Interviewer: The target is an aldehyde dehydrogenase family protein from Clostridium.

Target sequence: MIVKKPIQYAVIIDRQGDCGVFDTMEDAIKLAHVACEKYKQYSEQRKNEIVDSVIKELELHLEEVSLMTCKENGASSYNNILYNNTNALDKCLNDNYLESRFSIINGDNSYTVNGVIVEASNPIETIIRNSILMLKAGHAVVFSSNEDVKEVFSYTIKLINRAIEAVGGPRNLVVTVKKPSVESTDILISHERITLISAIDNQDTRKIAL

Starting minibinder: MKEPLKNTNKDGSYSIQFFSGNELVVKIVSNDKKYKRQMKRILREFAGEKGLSSEETYRKLDELVKELQEEN

Here is the predicted structure of the unmutated complex.
């Protein structure tokens, strides 16, 4: 649908998403691509400022999103979730860690909009790692989550987007869909603009029983 | 200042990376239509409503890697 002359704000369809959270995967991918094209032109210093803003925002909300995760997926161990999220964020402050992970993600090819499929009871750890790595690398990222964590996932994506915009970054560098589904994930897997998919299983959180 | 990153895979390749937590377990890159279709099929099975377990996904991806290596 094309809006030739907007009848002010009341008729405009919310196809621009809500702070990185979209109704459709097609729009999420398209707007992430637009954001990445702007972001590529940013200096290394500006990209670092954006990453620092995101880290600070996530740090301020770590306890909140950890508790939301426990409540949403029925997990019993808030302390383990908070520990894992804190550890993920702390590792993103380590330049050697980021450089090694960047090499793994980028490999021999350059990617600008990357897909991440998250099948995990604690998705926040994955959001932290992949968002910060991709933003540092100059990429946009499109997440597909599962139904069990959709609310905290969306909340965390909004925090990240607000932090990016707060220091002048482009909208929609880090995006997801509001209602994940088999259909929306299939669009991500098959989309012509997506040439790298990272599929992540957080089963490792179970082995901490040692 | 680092050199800008390239935008897309110019050889038509598709890449998957399968992680168990923080550890990269499988990485596959191919521009062959057969292998791209198989990679996407495995991803759909992993991400479906009753998706493949991590072990089953790893096993299928590992078998695909072996096929790719044998063709070289």
């Amino acid at each position: 649908m094309i809006v030739k002359k907007p009848i002010q704000y009341a008729v405009i369809i919310d196809r621009q998403g809500d702070c990185g959270v979209f109704d459709t995967m097609e729009d999420a991918i398209k707007l992430a691509h637009v954001a990445c094209e702007k972001y590529k032109q940013y200096s290394e210093q500006r990209k670092n400022e954006i990453v620092d803003s995101v880290i600070k925002e996530l740090e301020l909300h770590l306890e909140e999103v950890s508790l939301m995760t426990c409540k949403e997926n029925g997990a019993s161990s808030y302390n383990n979730i908070l520990y894992n999220n804190t550890n993920a964020l702390d590792k993103c402050l380590n330049d050697n860690y980021l450089e090694s992970r960047f090499s793994i993600i980028n490999g021999d090819n350059s990617y600008t909009v990357n897909g991440v499929i998250v099948e995990a009871s604690n998705p926040i750890e994955t959001i932290i790692r992949n968002s910060i790595l991709m933003l540092k690398a100059g990429h946009a990222v499109v997440f597909s989550s599962n139904e069990d964590v959709k609310e905290v996932f969306s909340y965390t994506i909004k925090l990240i987007n607000r932090a990016i915009e707060a220091v002048g970054g482009p909208r929609n560098l880090v995006v997801t869909v509001k209602k994940p589904s088999v259909e929306s994930t299939d669009i991500l897997i098959s989309h012509e603009r997506i040439t790298l998919i990272s599929a992540i299983d957080n089963q490792d959180t179970r082995k901490i029983a040692l | 200042m680092k050199e800008p990153l390239k935008n897309t895979n110019k050889d038509g390749s598709y890449s998957i990376q399968f992680f168990s937590g923080n550890e990269l377990v499988v990485k596959i890159v191919s521009n062959d239509k057969k292998y791209k279709r198989q990679m996407k099929r495995i991803l759909r099975e992993f991400a479906g409503e009753k998706g493949l377990s991590s072990e089953e996904t790893y096993r299928k991806l590992d078998e695909l890697v072996k096929e790719l290596q044998e063709e070289n």

Designer: All structures and binding outcomes here are computed, not measured.

Interviewer: What happens with N7G+F19I?

Designer: Predicted affinity decreases sharply, and no reliable pose emerges. Binder Asn7 had no steady contact, but Phe19 lay against the target's Arg101, Ile104, Ser198 and Ile200. Losing that broad ring is the likelier cause, though the swaps come together.

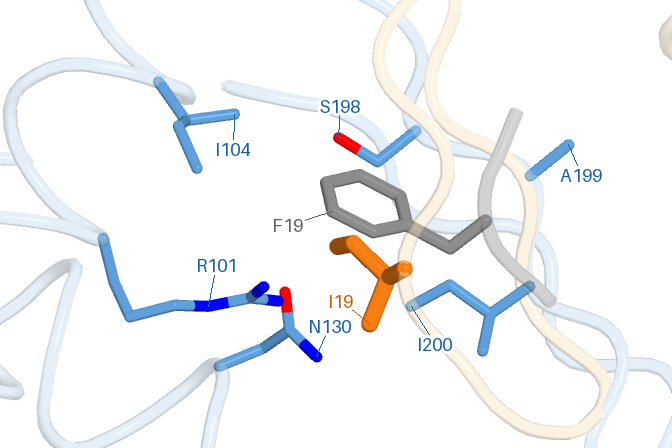
F19I on the earlier pose near Arg101, Ile104 and Ile200, with the old side chain gray, the new orange and target residues blue. Dashes in these pictures mark polar contacts in a single prediction; the text follows the consensus of the predictions, so the two can differ.

Interviewer: And Y14F+L43F?

Designer: That candidate comes out far behind in the prediction. Without its hydroxyl, binder position 14 loses a hydrogen bond to the backbone of target Ile189. The bulkier Phe43 also leaves Ile189, reaching Ser198 and Ala199. Either change could be responsible.

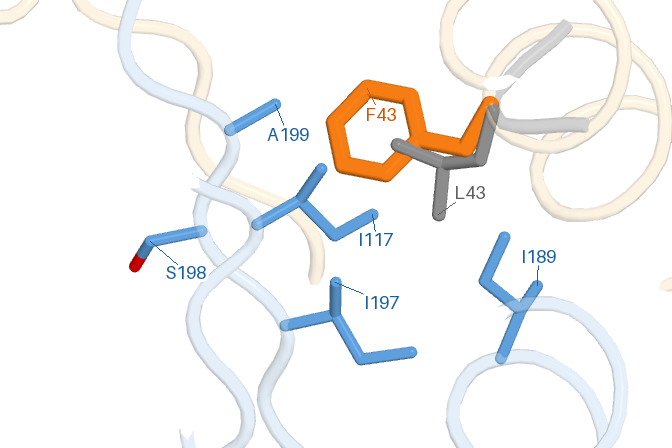
L43F beside target Ile189, Ile197 and Ala199.

Interviewer: What about S15V+F19Y?

Designer: The predicted effect is positive, making this the running best. Val15 gives up serine's hydrogen bond to target Tyr111 but keeps the backbone pairing with Thr195 and Ile197, and valine generally suits strands. Tyr19 keeps a ring against target Ser198 and Ile200, while binder Gln17 gains a hydrogen bond to Ser198. Neither swap can take sole credit.

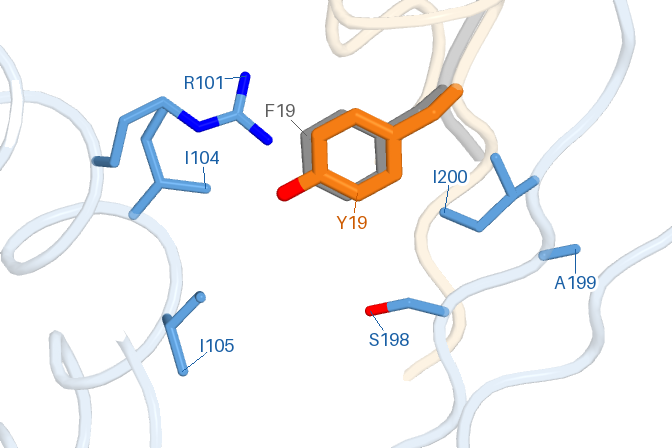
F19Y among target Arg101, Ser198 and Ile200.

Interviewer: How does V29A do on top of that?

Designer: It is predicted to boost binding and is carried forward. Position 29, in the binder's second strand, has no steady target contact before or after. Binder Gln17 regains contact with target Leu196, so the benefit may be indirect.

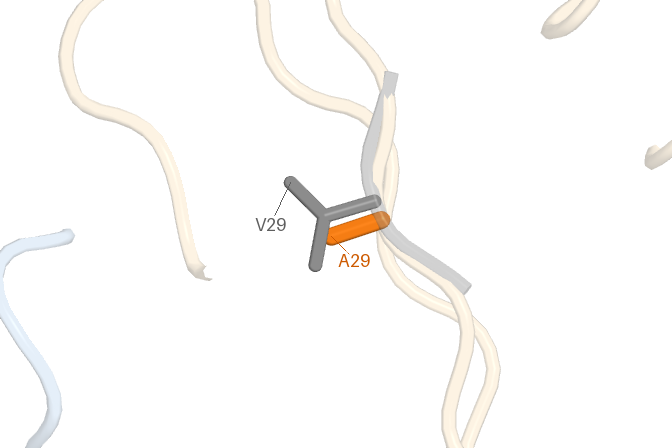
V29A, with no target residue close enough to draw.

Interviewer: What does F18L do?

Designer: Predicted affinity is about unchanged, so the running best stays. Leucine touches target Ala199 as phenylalanine did, though the pose shifts. A ring seems unnecessary for that contact.

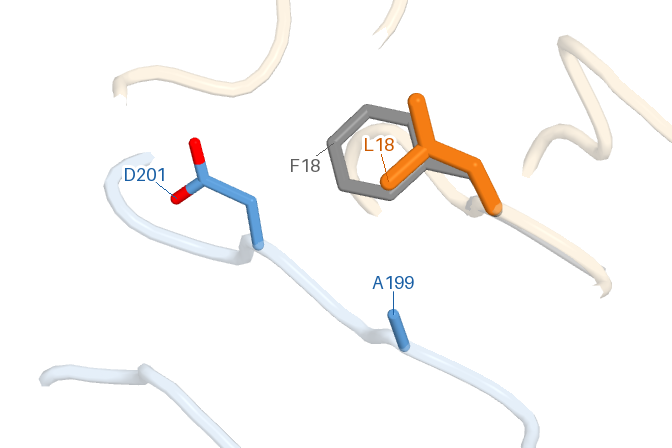
F18L beside target Ala199 and Asp201.

Interviewer: And K10A+K40E?

Designer: The predicted effect is strongly negative. Binder position 10 makes no steady contact either way. Glu40 still touches target Ile189, but the pose moves and binder Arg44 loses its hydrogen bond to Ser190. A new negative charge near target Asp186 may be unwelcome, although this pair doesn't isolate it.

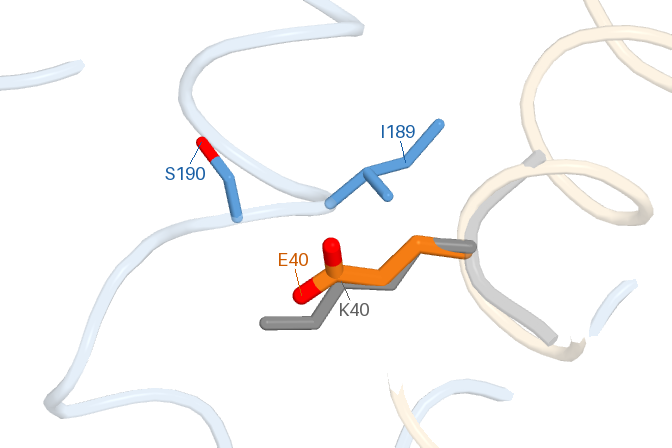
K40E next to target Ile189 and Ser190.

Interviewer: How about N9A+R44S?

Designer: It comes out behind in the prediction. Binder position 9 only grazes the target with either residue. Arg44 made a salt bridge with target Asp186 and a hydrogen bond to Ser190, whereas short, neutral serine manages only a hydrogen bond to Asp186. The pose shifts, plausibly because that anchor is lost.

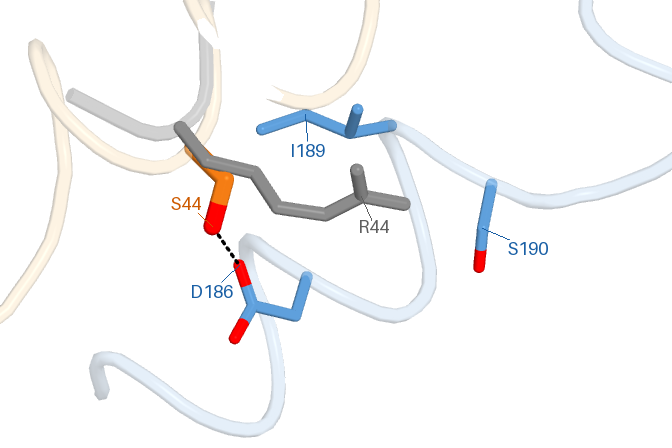
R44S facing target Asp186, Ile189 and Ser190.

Interviewer: What comes of S20A?

Designer: The predicted effect is neutral, and the swap isn't kept. Serine only brushed target Asp201, and alanine brushes Asp201 and Asn202, so the hydroxyl appears to add little.

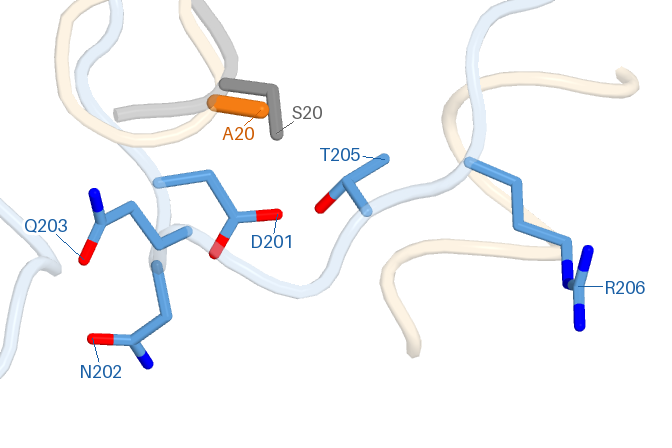
S20A near target Asp201 and Asn202.

Interviewer: And Y19M+S20E?

Designer: Predicted affinity decreases steeply, leaving no dependable pose. Flexible methionine replaces the ring that rested on target Ser198 and Ile200, and glutamate puts a negative charge near Asp201. Both are plausible liabilities.

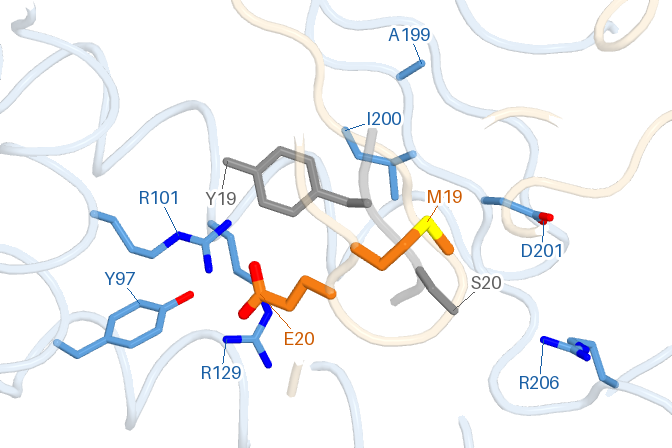
Y19M+S20E on the earlier pose, near target Arg101, Ile200 and Asp201.

Interviewer: What about T8M+Y19H?

Designer: This is predicted to diminish binding greatly, again without a trustworthy pose. Binder Thr8 scarcely reached target Asn109, so I suspect position 19. Histidine is aromatic, but smaller and more polar than phenylalanine or tyrosine, and may cover Ile200 poorly.

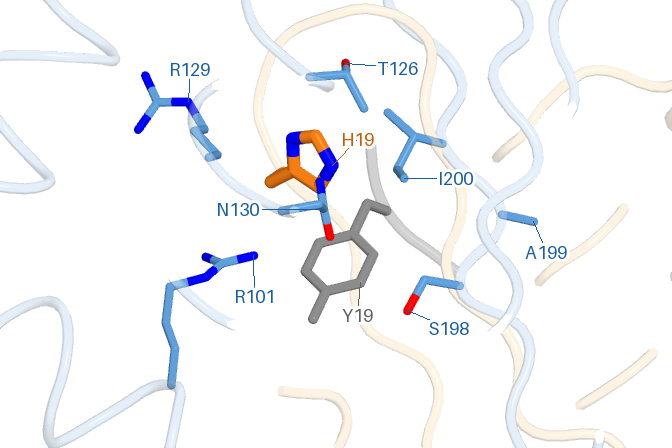
Y19H on the earlier pose, near target Arg101, Ser198 and Ile200.

Interviewer: How does F18V+N22A fare?

Designer: It comes out far behind in the prediction. Valine hardly reaches target Ala199, which both phenylalanine and leucine contacted. Ala22 still touches target Arg129, but asparagine's hydrogen bonds to Arg101 and Arg129 are gone. As the pose shifts, binder Phe46 also leaves Ile117 and Glu119.

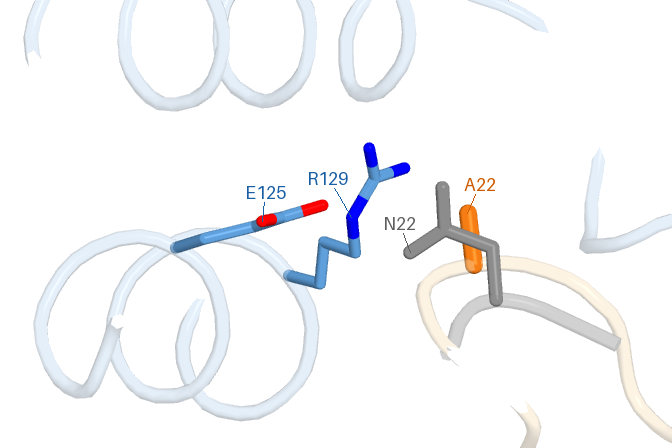
N22A beside target Glu125 and Arg129.

Interviewer: And L24Q+L43M?

Designer: The predicted effect is heavily negative. Binder Leu24 rested on target Ile104, while polar glutamine leaves it and only skims Arg101. Met43 retains leucine's contacts with Ile189 and Ile197. That points toward the lost hydrophobic contact at position 24, without clearing methionine.

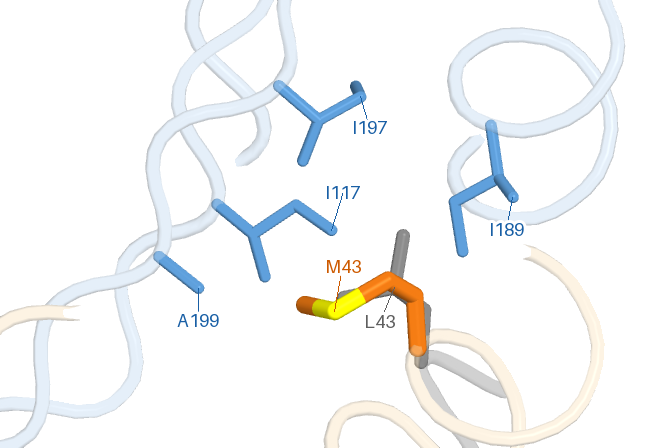
L43M against target Ile189 and Ile197.

Interviewer: What happens with G21N+L43E?

Designer: Predicted affinity decreases drastically, and no convincing pose remains. Binder Gly21 made a backbone hydrogen bond to target Asp201, from a loop that may need glycine's flexibility. Glu43 would press a charge against the target's hydrophobic Ile189 and Ile197. Either could disrupt docking.

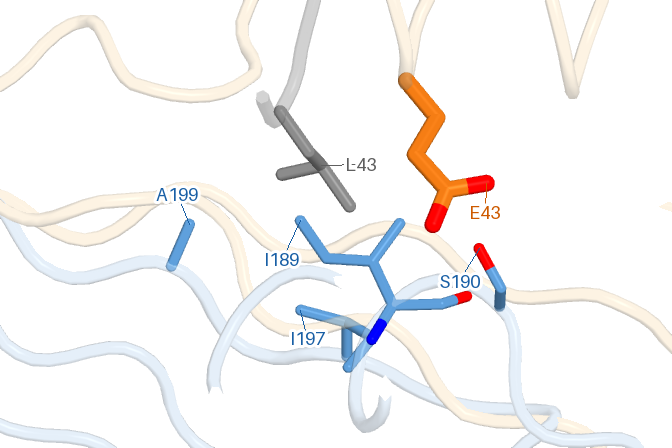
L43E on the earlier pose, near target Ile189 and Ile197.

Interviewer: What about I16V+V25L?

Designer: It comes out ahead in the prediction and becomes the running best. Binder position 16 only grazes target Ile197 either way, and position 25 has no steady contact. Binder Tyr14 gains contact with Ile197, perhaps through adjusted packing within the binder, but the contacts explain little here.

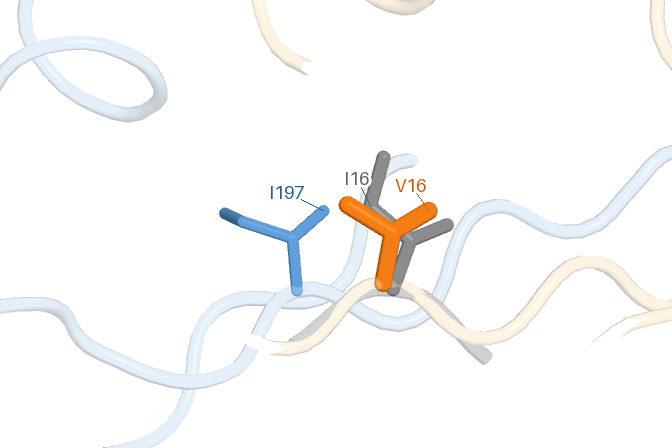
I16V near target Ile197.

Interviewer: And F18Y on that design?

Designer: It is predicted to diminish binding severely. Phe18 lay against target Ala199 and Asp201, but Tyr18 ends up on Ile104 in a shifted pose, and binder Phe46 loses Glu119. Since leucine was tolerated earlier, the site seems to accept sizeable nonpolar side chains while having no place for the added hydroxyl.

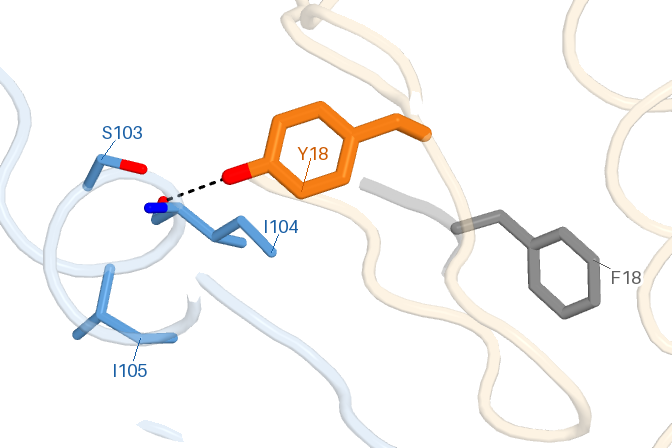
F18Y near target Ser103, Ile104 and Ile105, with the old binder laid onto the new pose.

Interviewer: How does V16I+Y19I do?

Designer: The predicted effect is strongly negative, with no credible pose. Binder Ile16 was present in earlier designs that docked, which casts suspicion on Ile19. Its branched side chain probably cannot replace the ring against target Arg101, Ser198 and Ile200.

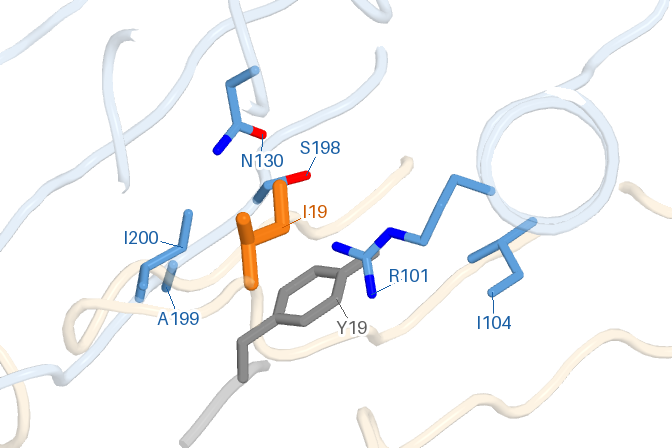
Y19I on the earlier pose, among target Arg101, Ser198 and Ile200.

Interviewer: And N7I+Q17L?

Designer: Predicted affinity decreases substantially, and the binder adopts a different pose in which neither new residue has a steady contact. Asn7 had touched target Arg193. Gln17 had hydrogen-bonded to Ser198 and the Ile104 backbone, while its own backbone paired with Ile197 and Ala199. Leucine's side chain cannot make hydrogen bonds, so that swap is the stronger suspect.

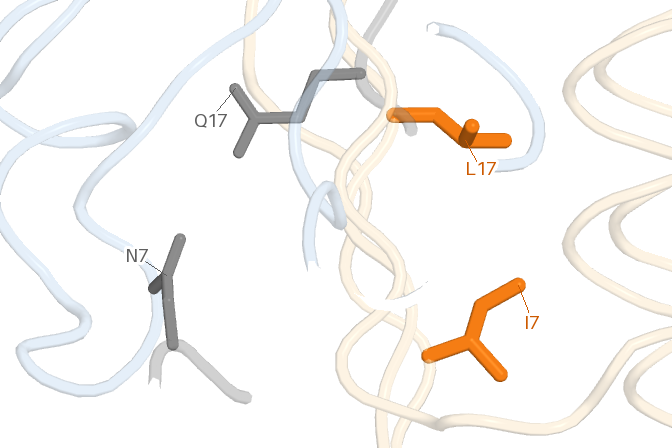
Q17L+N7I with the old binder laid onto the new pose and no target residue close enough to draw.

Interviewer: Which design is best overall?

Designer: The one carrying S15V+I16V+F19Y+V25L+V29A. It comes out far ahead of the start in the prediction, with a confidently modelled interface.

Final sequence: MKEPLKNTNKDGSYVVQFYSGNELLVKIASNDKKYKRQMKRILREFAGEKGLSSEETYRKLDELVKELQEEN

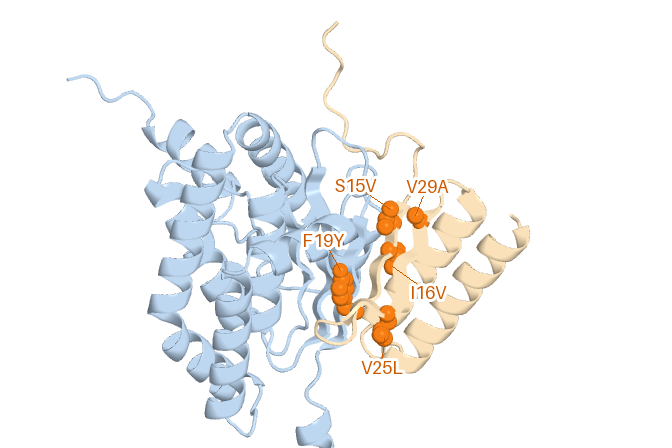
The final complex, with the target pale blue, the binder pale orange and side chains that differ from the start as orange spheres.

Interviewer: What does this target want from a binder?

Designer: The predictions favor a strand that pairs with the target's own, from Thr195 to Asp201, through the backbones of binder Val15, Gln17, Tyr19 and the following Gly21. Along it, they favor Tyr14 and Gln17 for side-chain hydrogen bonds, phenylalanine or leucine at 18, and a six-membered aromatic ring at 19.

Around that strand, the favored binder places polar Asn22 by target Arg101, Leu24 on Ile104, Leu43 on Ile189 and Ile197, and Phe46 over Ile117 and Ala199. Positively charged Arg44 meets target Asp186. Conservative hydrophobic swaps away from direct contact can also help.

The predictions disfavor tyrosine at binder position 18. They also argue against isoleucine, methionine or histidine at 19, glutamate at 40 or 43, and removing the hydrogen-bonding groups at 14, 17, 22 or 44, though those lessons come from paired swaps and are less certain.